# Side-chain replacements in a minibinder against a bacterial alanine racemase domain

The target is a bacterial alanine racemase C-terminal domain-containing protein.

Target sequence: MNFKGQIIQIRDLPDNTPVSYGRTYFTKGTQRIAVLSAGYGDGLPRSMSNRGKVLIQGKRVDIVGRVCMNMTMCDVSGVRDAMPGSEVVFLGSQGKETITGDDVASWTETISYEIFCSLGVGKRKEYVG

Starting binder: GALPFMERLPENTPPEMFLSLLYFFYPDFDEDDDDYDDEDAREAKRYYRRRKAEYERRQREQQ

Predicted complex (target, then binder):
């Protein structure tokens, strides 16, 4: 099972800048923040907010801020080659790394069956581009 | 610019989310100072102000 998207945009944000809404995350020093092409309207659990990870360039990258209806933000400070259009894997493999249903379940404090149901059944979300 | 992302947000999105996008796209953004804004930033701020007014009106109507 795979759930993928893309980086839509990247910016360097100065220290103490709120990310997403609700003021649940502020940048810590200058951080390189990416906007991703999927949100909870696409089946991504809201509870991934400030907890979950994605794969970009074969590396695990932290989701920062609240998951929005149609976009999610993440800290790509450690991924120098990331750019708009880069593949983002929310569930599945990229390079040598894998995000499993159990990984997502652990971040969202639920079971992997519920994650597969959320991402797979009713949405038909095989690929997001 | 910020506007395509702001336009994707649901009708009842709190104004705070629009501000987060403004800071994301315009790091020197100042809500009260338009002197250094380019045209893209000015357009996005106008949209934010409209959505904020709409949101605040809906909050009053719920009272």
């Amino acid at each position: 099972m795979n759930f993928k998207g893309q980086i839509i945009q990247i910016r360097d944000l100065p220290d103490n800048t709120p990310v997403s809404y609700g003021r649940t995350y502020f940048t810590k020093g200058t951080q390189r923040i990416a906007v991703l092409s999927a949100g909870y309207g696409d089946g991504l659990p809201r509870s991934m907010s400030n907890r979950g990870k994605v794969l970009i360039q074969g590396k695990r990258v932290d989701i920062v801020g609240r998951v929005c209806m149609n976009m999610t933000m993440c800290d790509v400070s450690g991924v120098r080659d990331a750019m708009p259009g880069s593949e983002v894997v929310f569930l599945g493999s990229q390079g040598k790394e894998t995000i499993t249903g159990d990984d997502v379940a652990s971040w969202t404090e639920t079971i992997s069956y519920e994650i597969f149901c959320s991402l797979g059944v009713g949405k038909r979300k095989e690929y997001v581009g | 610019g910020a506007l395509p992302f702001m336009e994707r947000l649901p009708e009842n999105t709190p104004p705070e989310m629009f501000l987060s996008l403004l800071y994301f796209f315009y790091p020197d953004f100042d809500e009260d100072d338009d002197d250094y804004d380019d045209e893209d930033a000015r357009e996005a701020k106008r949209y934010y102000r409209r959505r904020k007014a709409e949101y605040e009106r809906r909050q009053r109507e719920q009272q």

Every structure and every verdict on binding here is computed, not measured.

## Glu16→Arg

We begin with Glu16→Arg in the binder's second helix, and the mutant underperforms the starting design in silico. Glu16 hydrogen-bonds to the backbone of target Gly22 and rests against target Arg23. With arginine, no reliable binding arrangement emerges, perhaps because positive charges now meet. The starting design remains our template, the best design so far.

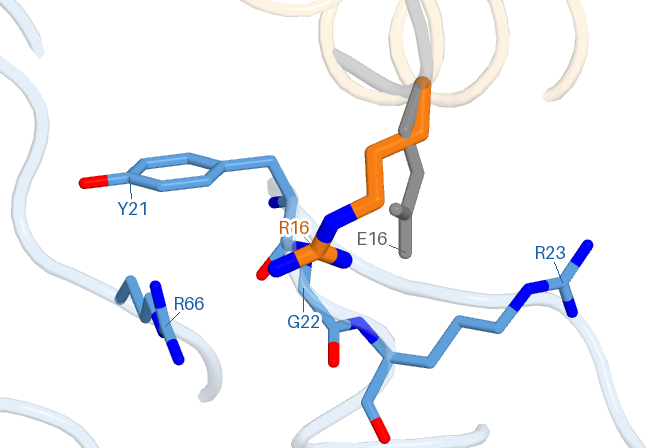
Glu16→Arg overlaid on the template's pose, with the old side chain gray, the new one orange, and target residues including Gly22 and Arg23 blue. Throughout, dashed lines are the polar contacts of just the one model drawn; only those that persist from model to model count as bonds in the text.

## Phe5→Met/Leu9→Lys/Glu16→Met

With Phe5→Met/Leu9→Lys/Glu16→Met, the modelled interface deteriorates. In the template, Phe5 lies against the target's hydrophobic Ile8, Val35 and Met71, and Leu9 grazes Met71. The mutant cannot be placed with confidence, and we cannot single out any one replacement.

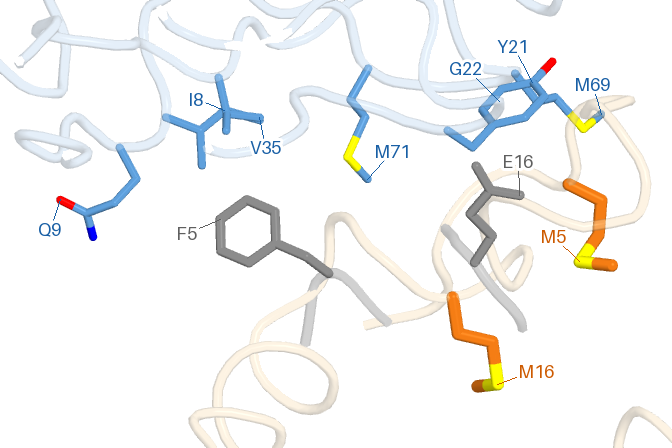
Phe5→Met and Glu16→Met overlaid on the template's pose, near target Ile8, Gly22, Val35 and Met71.

## Glu16→Lys

Glu16→Lys is disfavored by the calculation. Like arginine, lysine gives up the carboxylate and leaves the pose uncertain, again suggesting that positive charge sits poorly beside target Arg23.

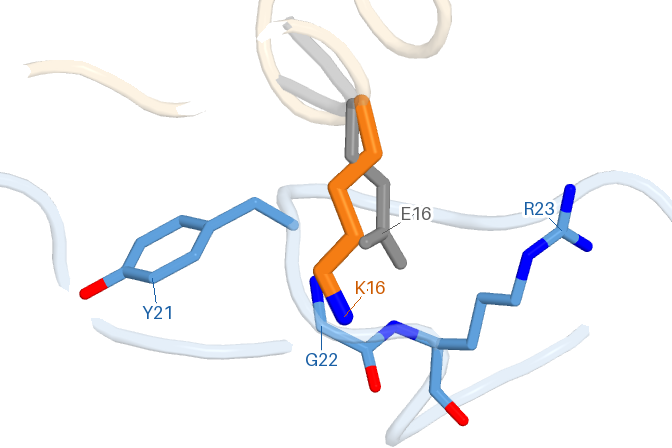
Glu16→Lys overlaid on the template's pose, beside target Tyr21, Gly22 and Arg23.

## Thr13→Ala/Ser20→Ala/Asp40→Glu

Thr13→Ala/Ser20→Ala/Asp40→Glu comes out ahead in the prediction and becomes the template. Only position 20 touches the target steadily: the binder's serine hydrogen-bonds to the backbone of target Ser20, whereas alanine simply nestles against that residue.

The pose also shifts. Binder Phe5 trades target Met71 for Gln9, binder Pro10 moves from Met69 to Asn70, and binder Pro14 picks up Met69. Binder Arg8 loses its backbone hydrogen bond to Asn70. The new seating may explain the gain, but the credit belongs to the replacements as a group.

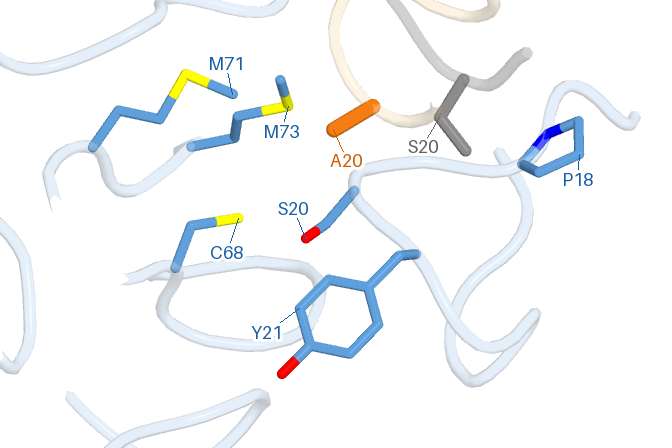
Ser20→Ala, with target Pro18, Ser20, Tyr21 and Met71.

## Phe24→Ala

Phe24→Ala is predicted to bind far worse. Binder Phe24, in the second helix, lies across target Gln9, Ile10, Arg11, Ile33, Val35 and Met73, and makes a backbone hydrogen bond to Arg11. Alanine yields no dependable pose, presumably because a methyl group leaves this largely hydrophobic site empty.

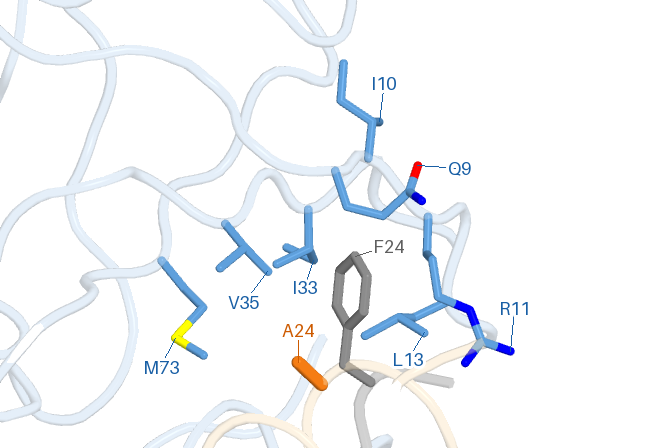
Phe24→Ala, with target Ile10, Arg11, Ile33, Val35 and Met73.

## Phe24→Trp

Phe24→Trp falls far behind in the prediction. Tryptophan is aromatic too, yet the binder again finds no convincing placement. We can infer that shape matters here, and that the larger indole may not fit.

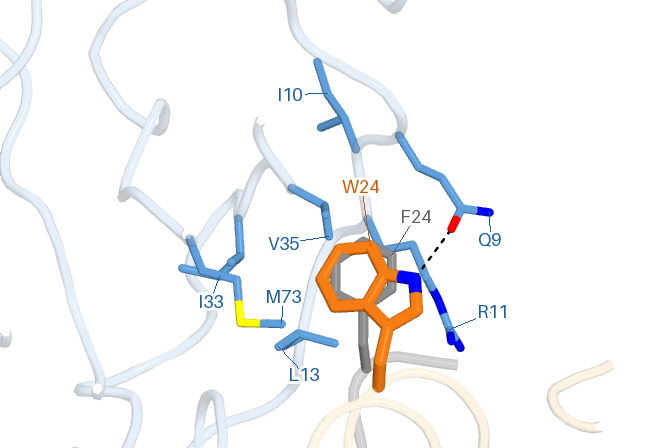
Phe24→Trp, with target Ile10, Leu13, Ile33, Val35 and Met73.

## Asp28→Gly

Asp28→Gly outperforms the template in silico, so we carry it forward. Neither residue at this binder loop position touches the target consistently. Glycine removes a charge and frees the backbone, but the contacts do not explain the gain.

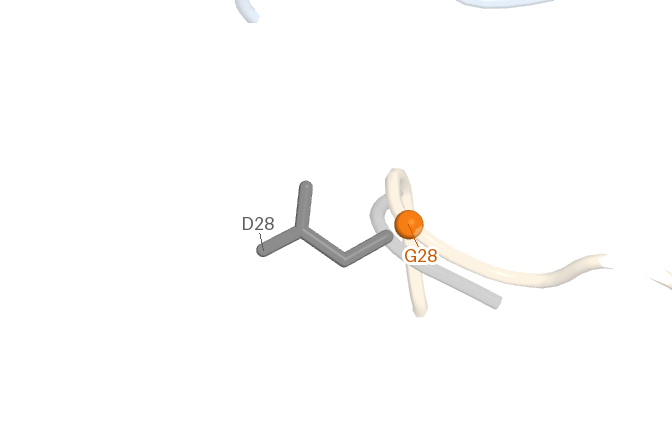
Asp28→Gly, with no target residue near enough to draw.

## Ala20→His/Phe25→Asp

With Ala20→His/Phe25→Asp, the modelled interface deteriorates sharply, and no trustworthy pose remains. In the template, Ala20 meets target Ser20, while Phe25 leans on target Gln9 and Arg11 and makes a backbone hydrogen bond to Arg11. Either added bulk at 20 or the missing ring at 25 could be responsible.

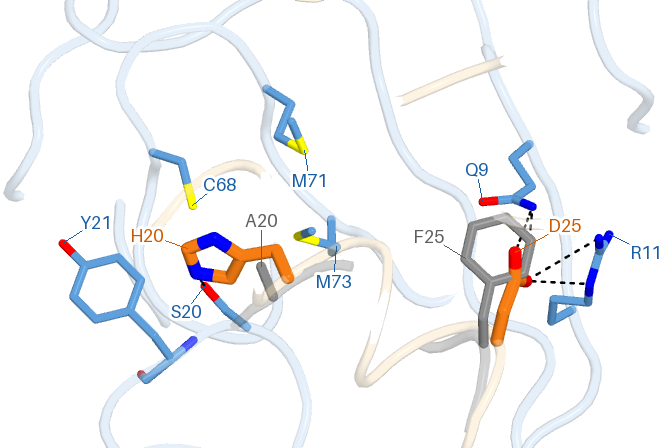
Ala20→His/Phe25→Asp, with target Gln9, Arg11, Ser20 and Tyr21.

## Pro4→Arg

Pro4→Arg comes out about level in the prediction, and the template stays. Proline, in the binder's first helix, has no lasting target contact, and arginine only brushes target Gln9, apparently too lightly to matter.

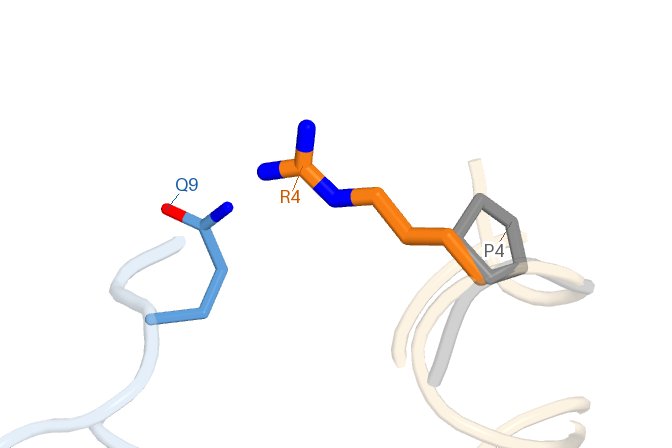
Pro4→Arg beside target Gln9.

## Met17→Phe/Leu21→Met

Met17→Phe/Leu21→Met is predicted to bind worse. Binder Met17 lies along the target loop from Cys68 to Met71. Phenylalanine keeps Cys68 and Met69 but exchanges Asn70 and Met71 for Tyr21 and Tyr40, and binder Pro14 loses Met69. Position 21 touches target Met71 either way. The rigid ring may disturb the fit along this loop, though the pair leaves that unproven.

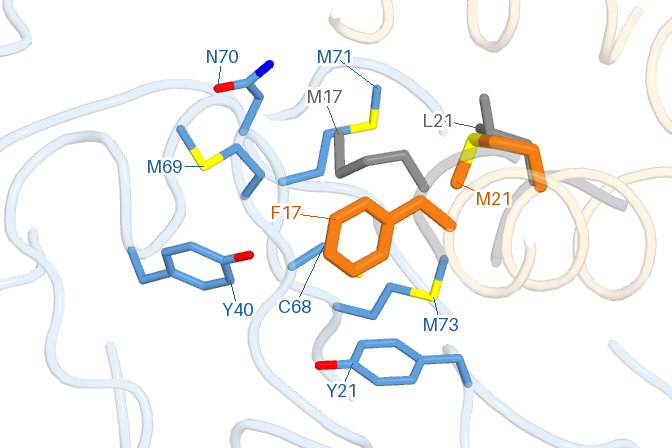
Met17→Phe/Leu21→Met, with target Tyr21, Tyr40 and Cys68 to Met71.

## Met17→Ser

With Met17→Ser, the modelled interface improves, and we have a new template. Serine only skims the target's Cys68 to Met71 loop, where methionine made fuller contact. So more contact is not automatically better; a small, polar side chain may sit more comfortably against this loop's backbone.

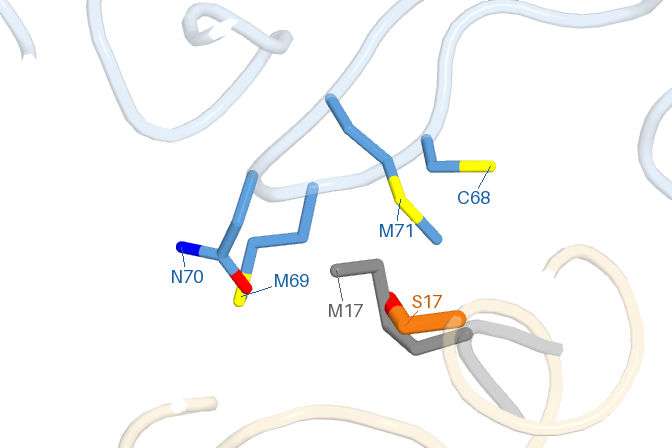
Met17→Ser beside target Cys68, Met69, Asn70 and Met71.

## Arg8→Leu/Asn12→Met

Arg8→Leu/Asn12→Met is strongly disfavored by the calculation. Binder Arg8 has no steady partner, whereas leucine reaches target Ile8. Position 12 loses its faint touch on target Met69, and binder Leu19 gains target Tyr21. Meanwhile, binder Phe5 leaves target Ile8 and Gln9, and binder Phe25 leaves Gln9. The new contacts seem a poor exchange for the aromatic ones.

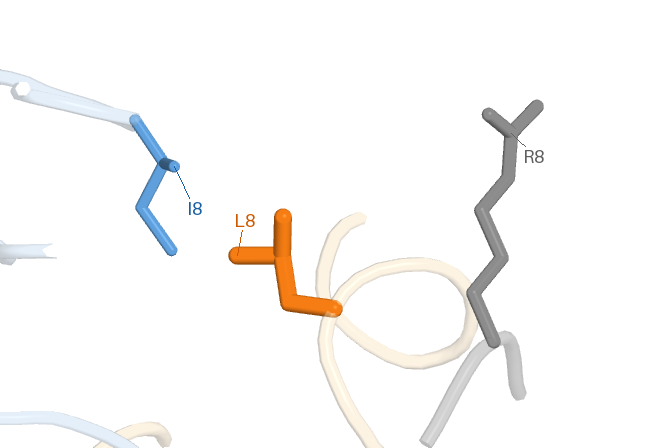
Arg8→Leu near target Ile8, with the old binder overlaid on the new pose.

## Arg8→Ile/Glu16→Trp

Arg8→Ile/Glu16→Trp underperforms by a wide margin in silico. Tryptophan rests against target Tyr21, as Glu16 does in this template, and binder Leu9 gains target Met71. Isoleucine reaches target Ile8, and once again binder Phe5 loses Ile8 and Gln9. The repetition suggests that a hydrophobic residue at 8 displaces Phe5, although neither mutant isolates that replacement.

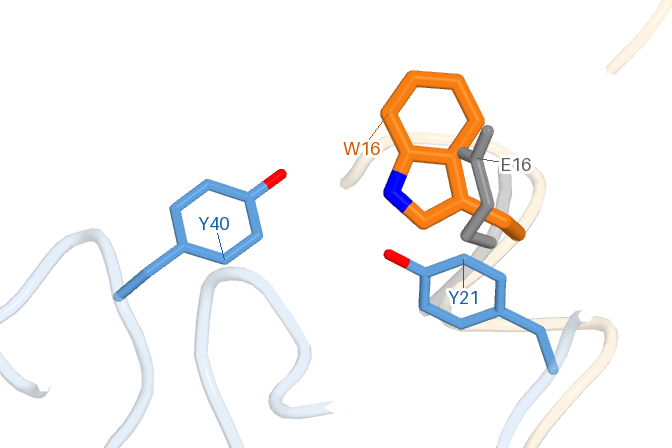
Glu16→Trp, with target Tyr21 and Tyr40.

## Phe24→Met

Phe24→Met comes out behind in the prediction, though less severely than alanine or tryptophan did. Methionine retains target Arg11, Ile33 and Val35, including the backbone hydrogen bond, but gives up Gln9, Ile10 and Met73. Binder Phe25 also loses its hydrogen bond to Arg11. A flexible hydrophobic chain seems to fill only part of the space a phenyl ring covers.

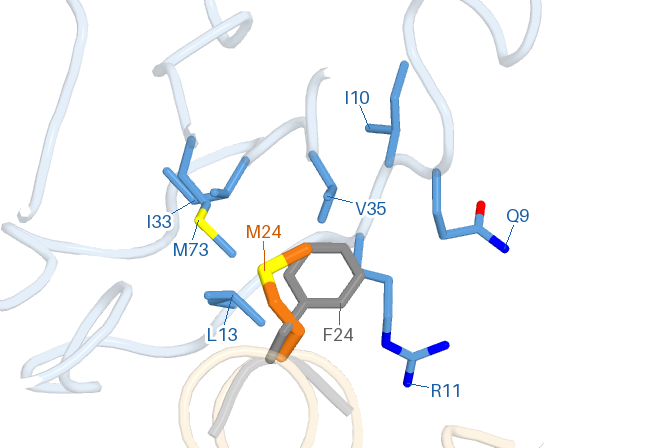
Phe24→Met, with target Gln9, Ile10, Arg11, Ile33, Val35 and Met73.

## Ala20→His

On its own, Ala20→His is predicted to bind far worse. Alanine fits against target Ser20, while histidine leaves the complex without a credible pose, probably through crowding. This replacement could account for the earlier result with Ala20→His/Phe25→Asp, so the effect of aspartate at 25 stays unresolved.

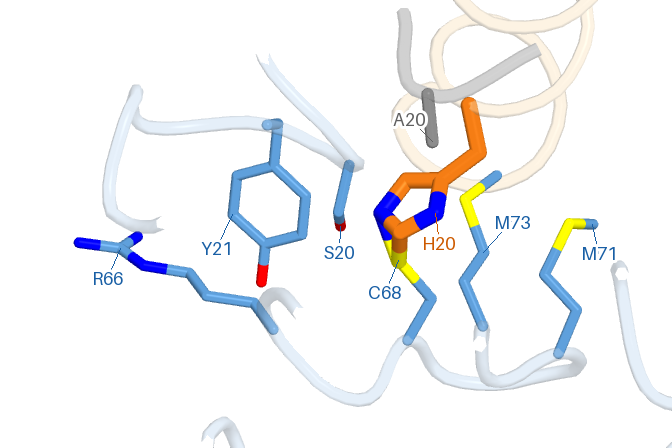
Ala20→His, with target Ser20, Tyr21, Cys68 and Met71.

## Ala53→Glu

With Ala53→Glu, the modelled interface holds about steady, and we keep the template. Neither residue, in the binder's third helix, engages the target consistently. Binder Leu9 gains target Asn70, and binder Tyr23 hydrogen-bonds to target Arg23, without evident benefit.

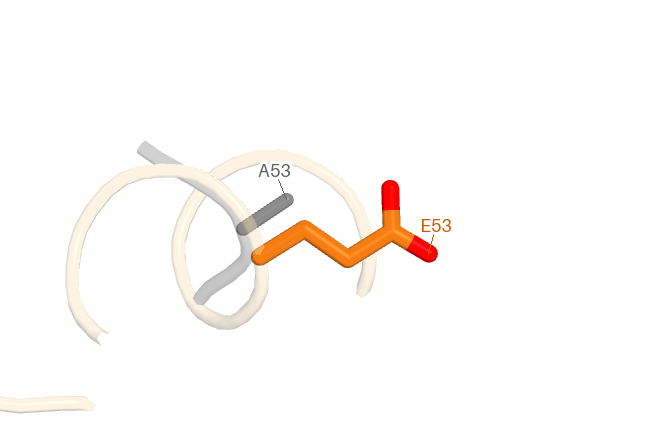
Ala53→Glu, with no target residue within drawing range.

## Ser17→Asp/Lys45→Ala

Ser17→Asp/Lys45→Ala is favored by the calculation and becomes the template. Where serine only skimmed the target loop, aspartate hydrogen-bonds to the backbone of Met69 and Asn70, bonds to the Asn70 side chain and touches Met71. Binder Leu9 also gains Asn70. A short carboxylate is well suited to accepting hydrogen bonds from such a loop. Position 45 has no steady target contact, so aspartate is the likelier cause, though it is never tested alone.

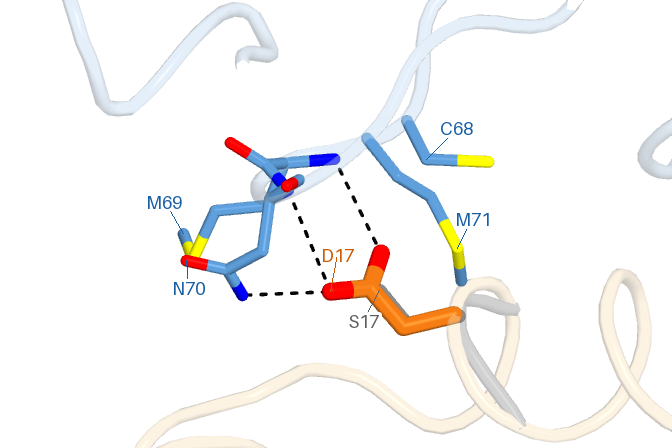
Ser17→Asp beside target Cys68, Met69, Asn70 and Met71.

## What this target wants from a binder

The best design overall carries Thr13→Ala/Met17→Asp/Ser20→Ala/Asp28→Gly/Asp40→Glu/Lys45→Ala. It is predicted to bind far better than the starting design, with a confidently modelled interface.

Final binder: GALPFMERLPENAPPEDFLALLYFFYPGFDEDDDDYDDEEAREAARYYRRRKAEYERRQREQQ

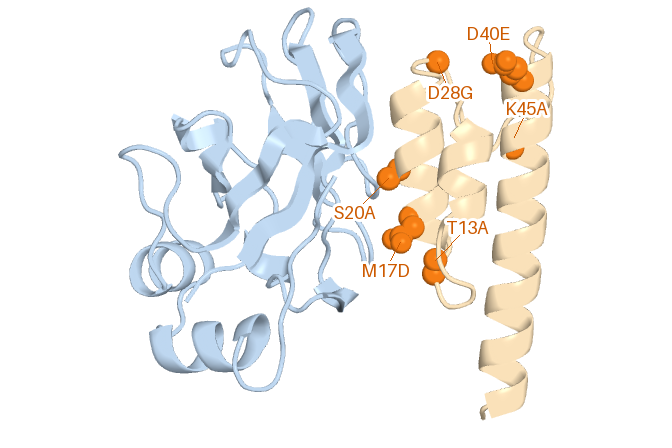
The final complex, with the target pale blue, the binder pale orange and the side chains that differ from the start as orange spheres.

The predictions favor a binder anchored by its second helix. Position 24 calls for phenylalanine against the target's Ile10, Ile33, Val35 and Met73; smaller, larger and more flexible side chains all fare worse. Position 20 needs something small, such as alanine, facing target Ser20. At 17, the preference is for a short polar side chain, with aspartate hydrogen-bonding to the target's Met69 and Asn70 in the best model.

Around this core, the models retain binder Phe5 on target Ile8 and Gln9, Phe25 on Gln9 and Arg11, Leu21 on Met71, and Glu16 on Tyr21. Glycine is preferred to aspartate at 28, for reasons the contacts leave open.

The predictions argue against histidine at 20 and positive charge at 16. More tentatively, they also warn against a bulky ring at 17 and against hydrophobic residues at 8 that may push Phe5 off the target.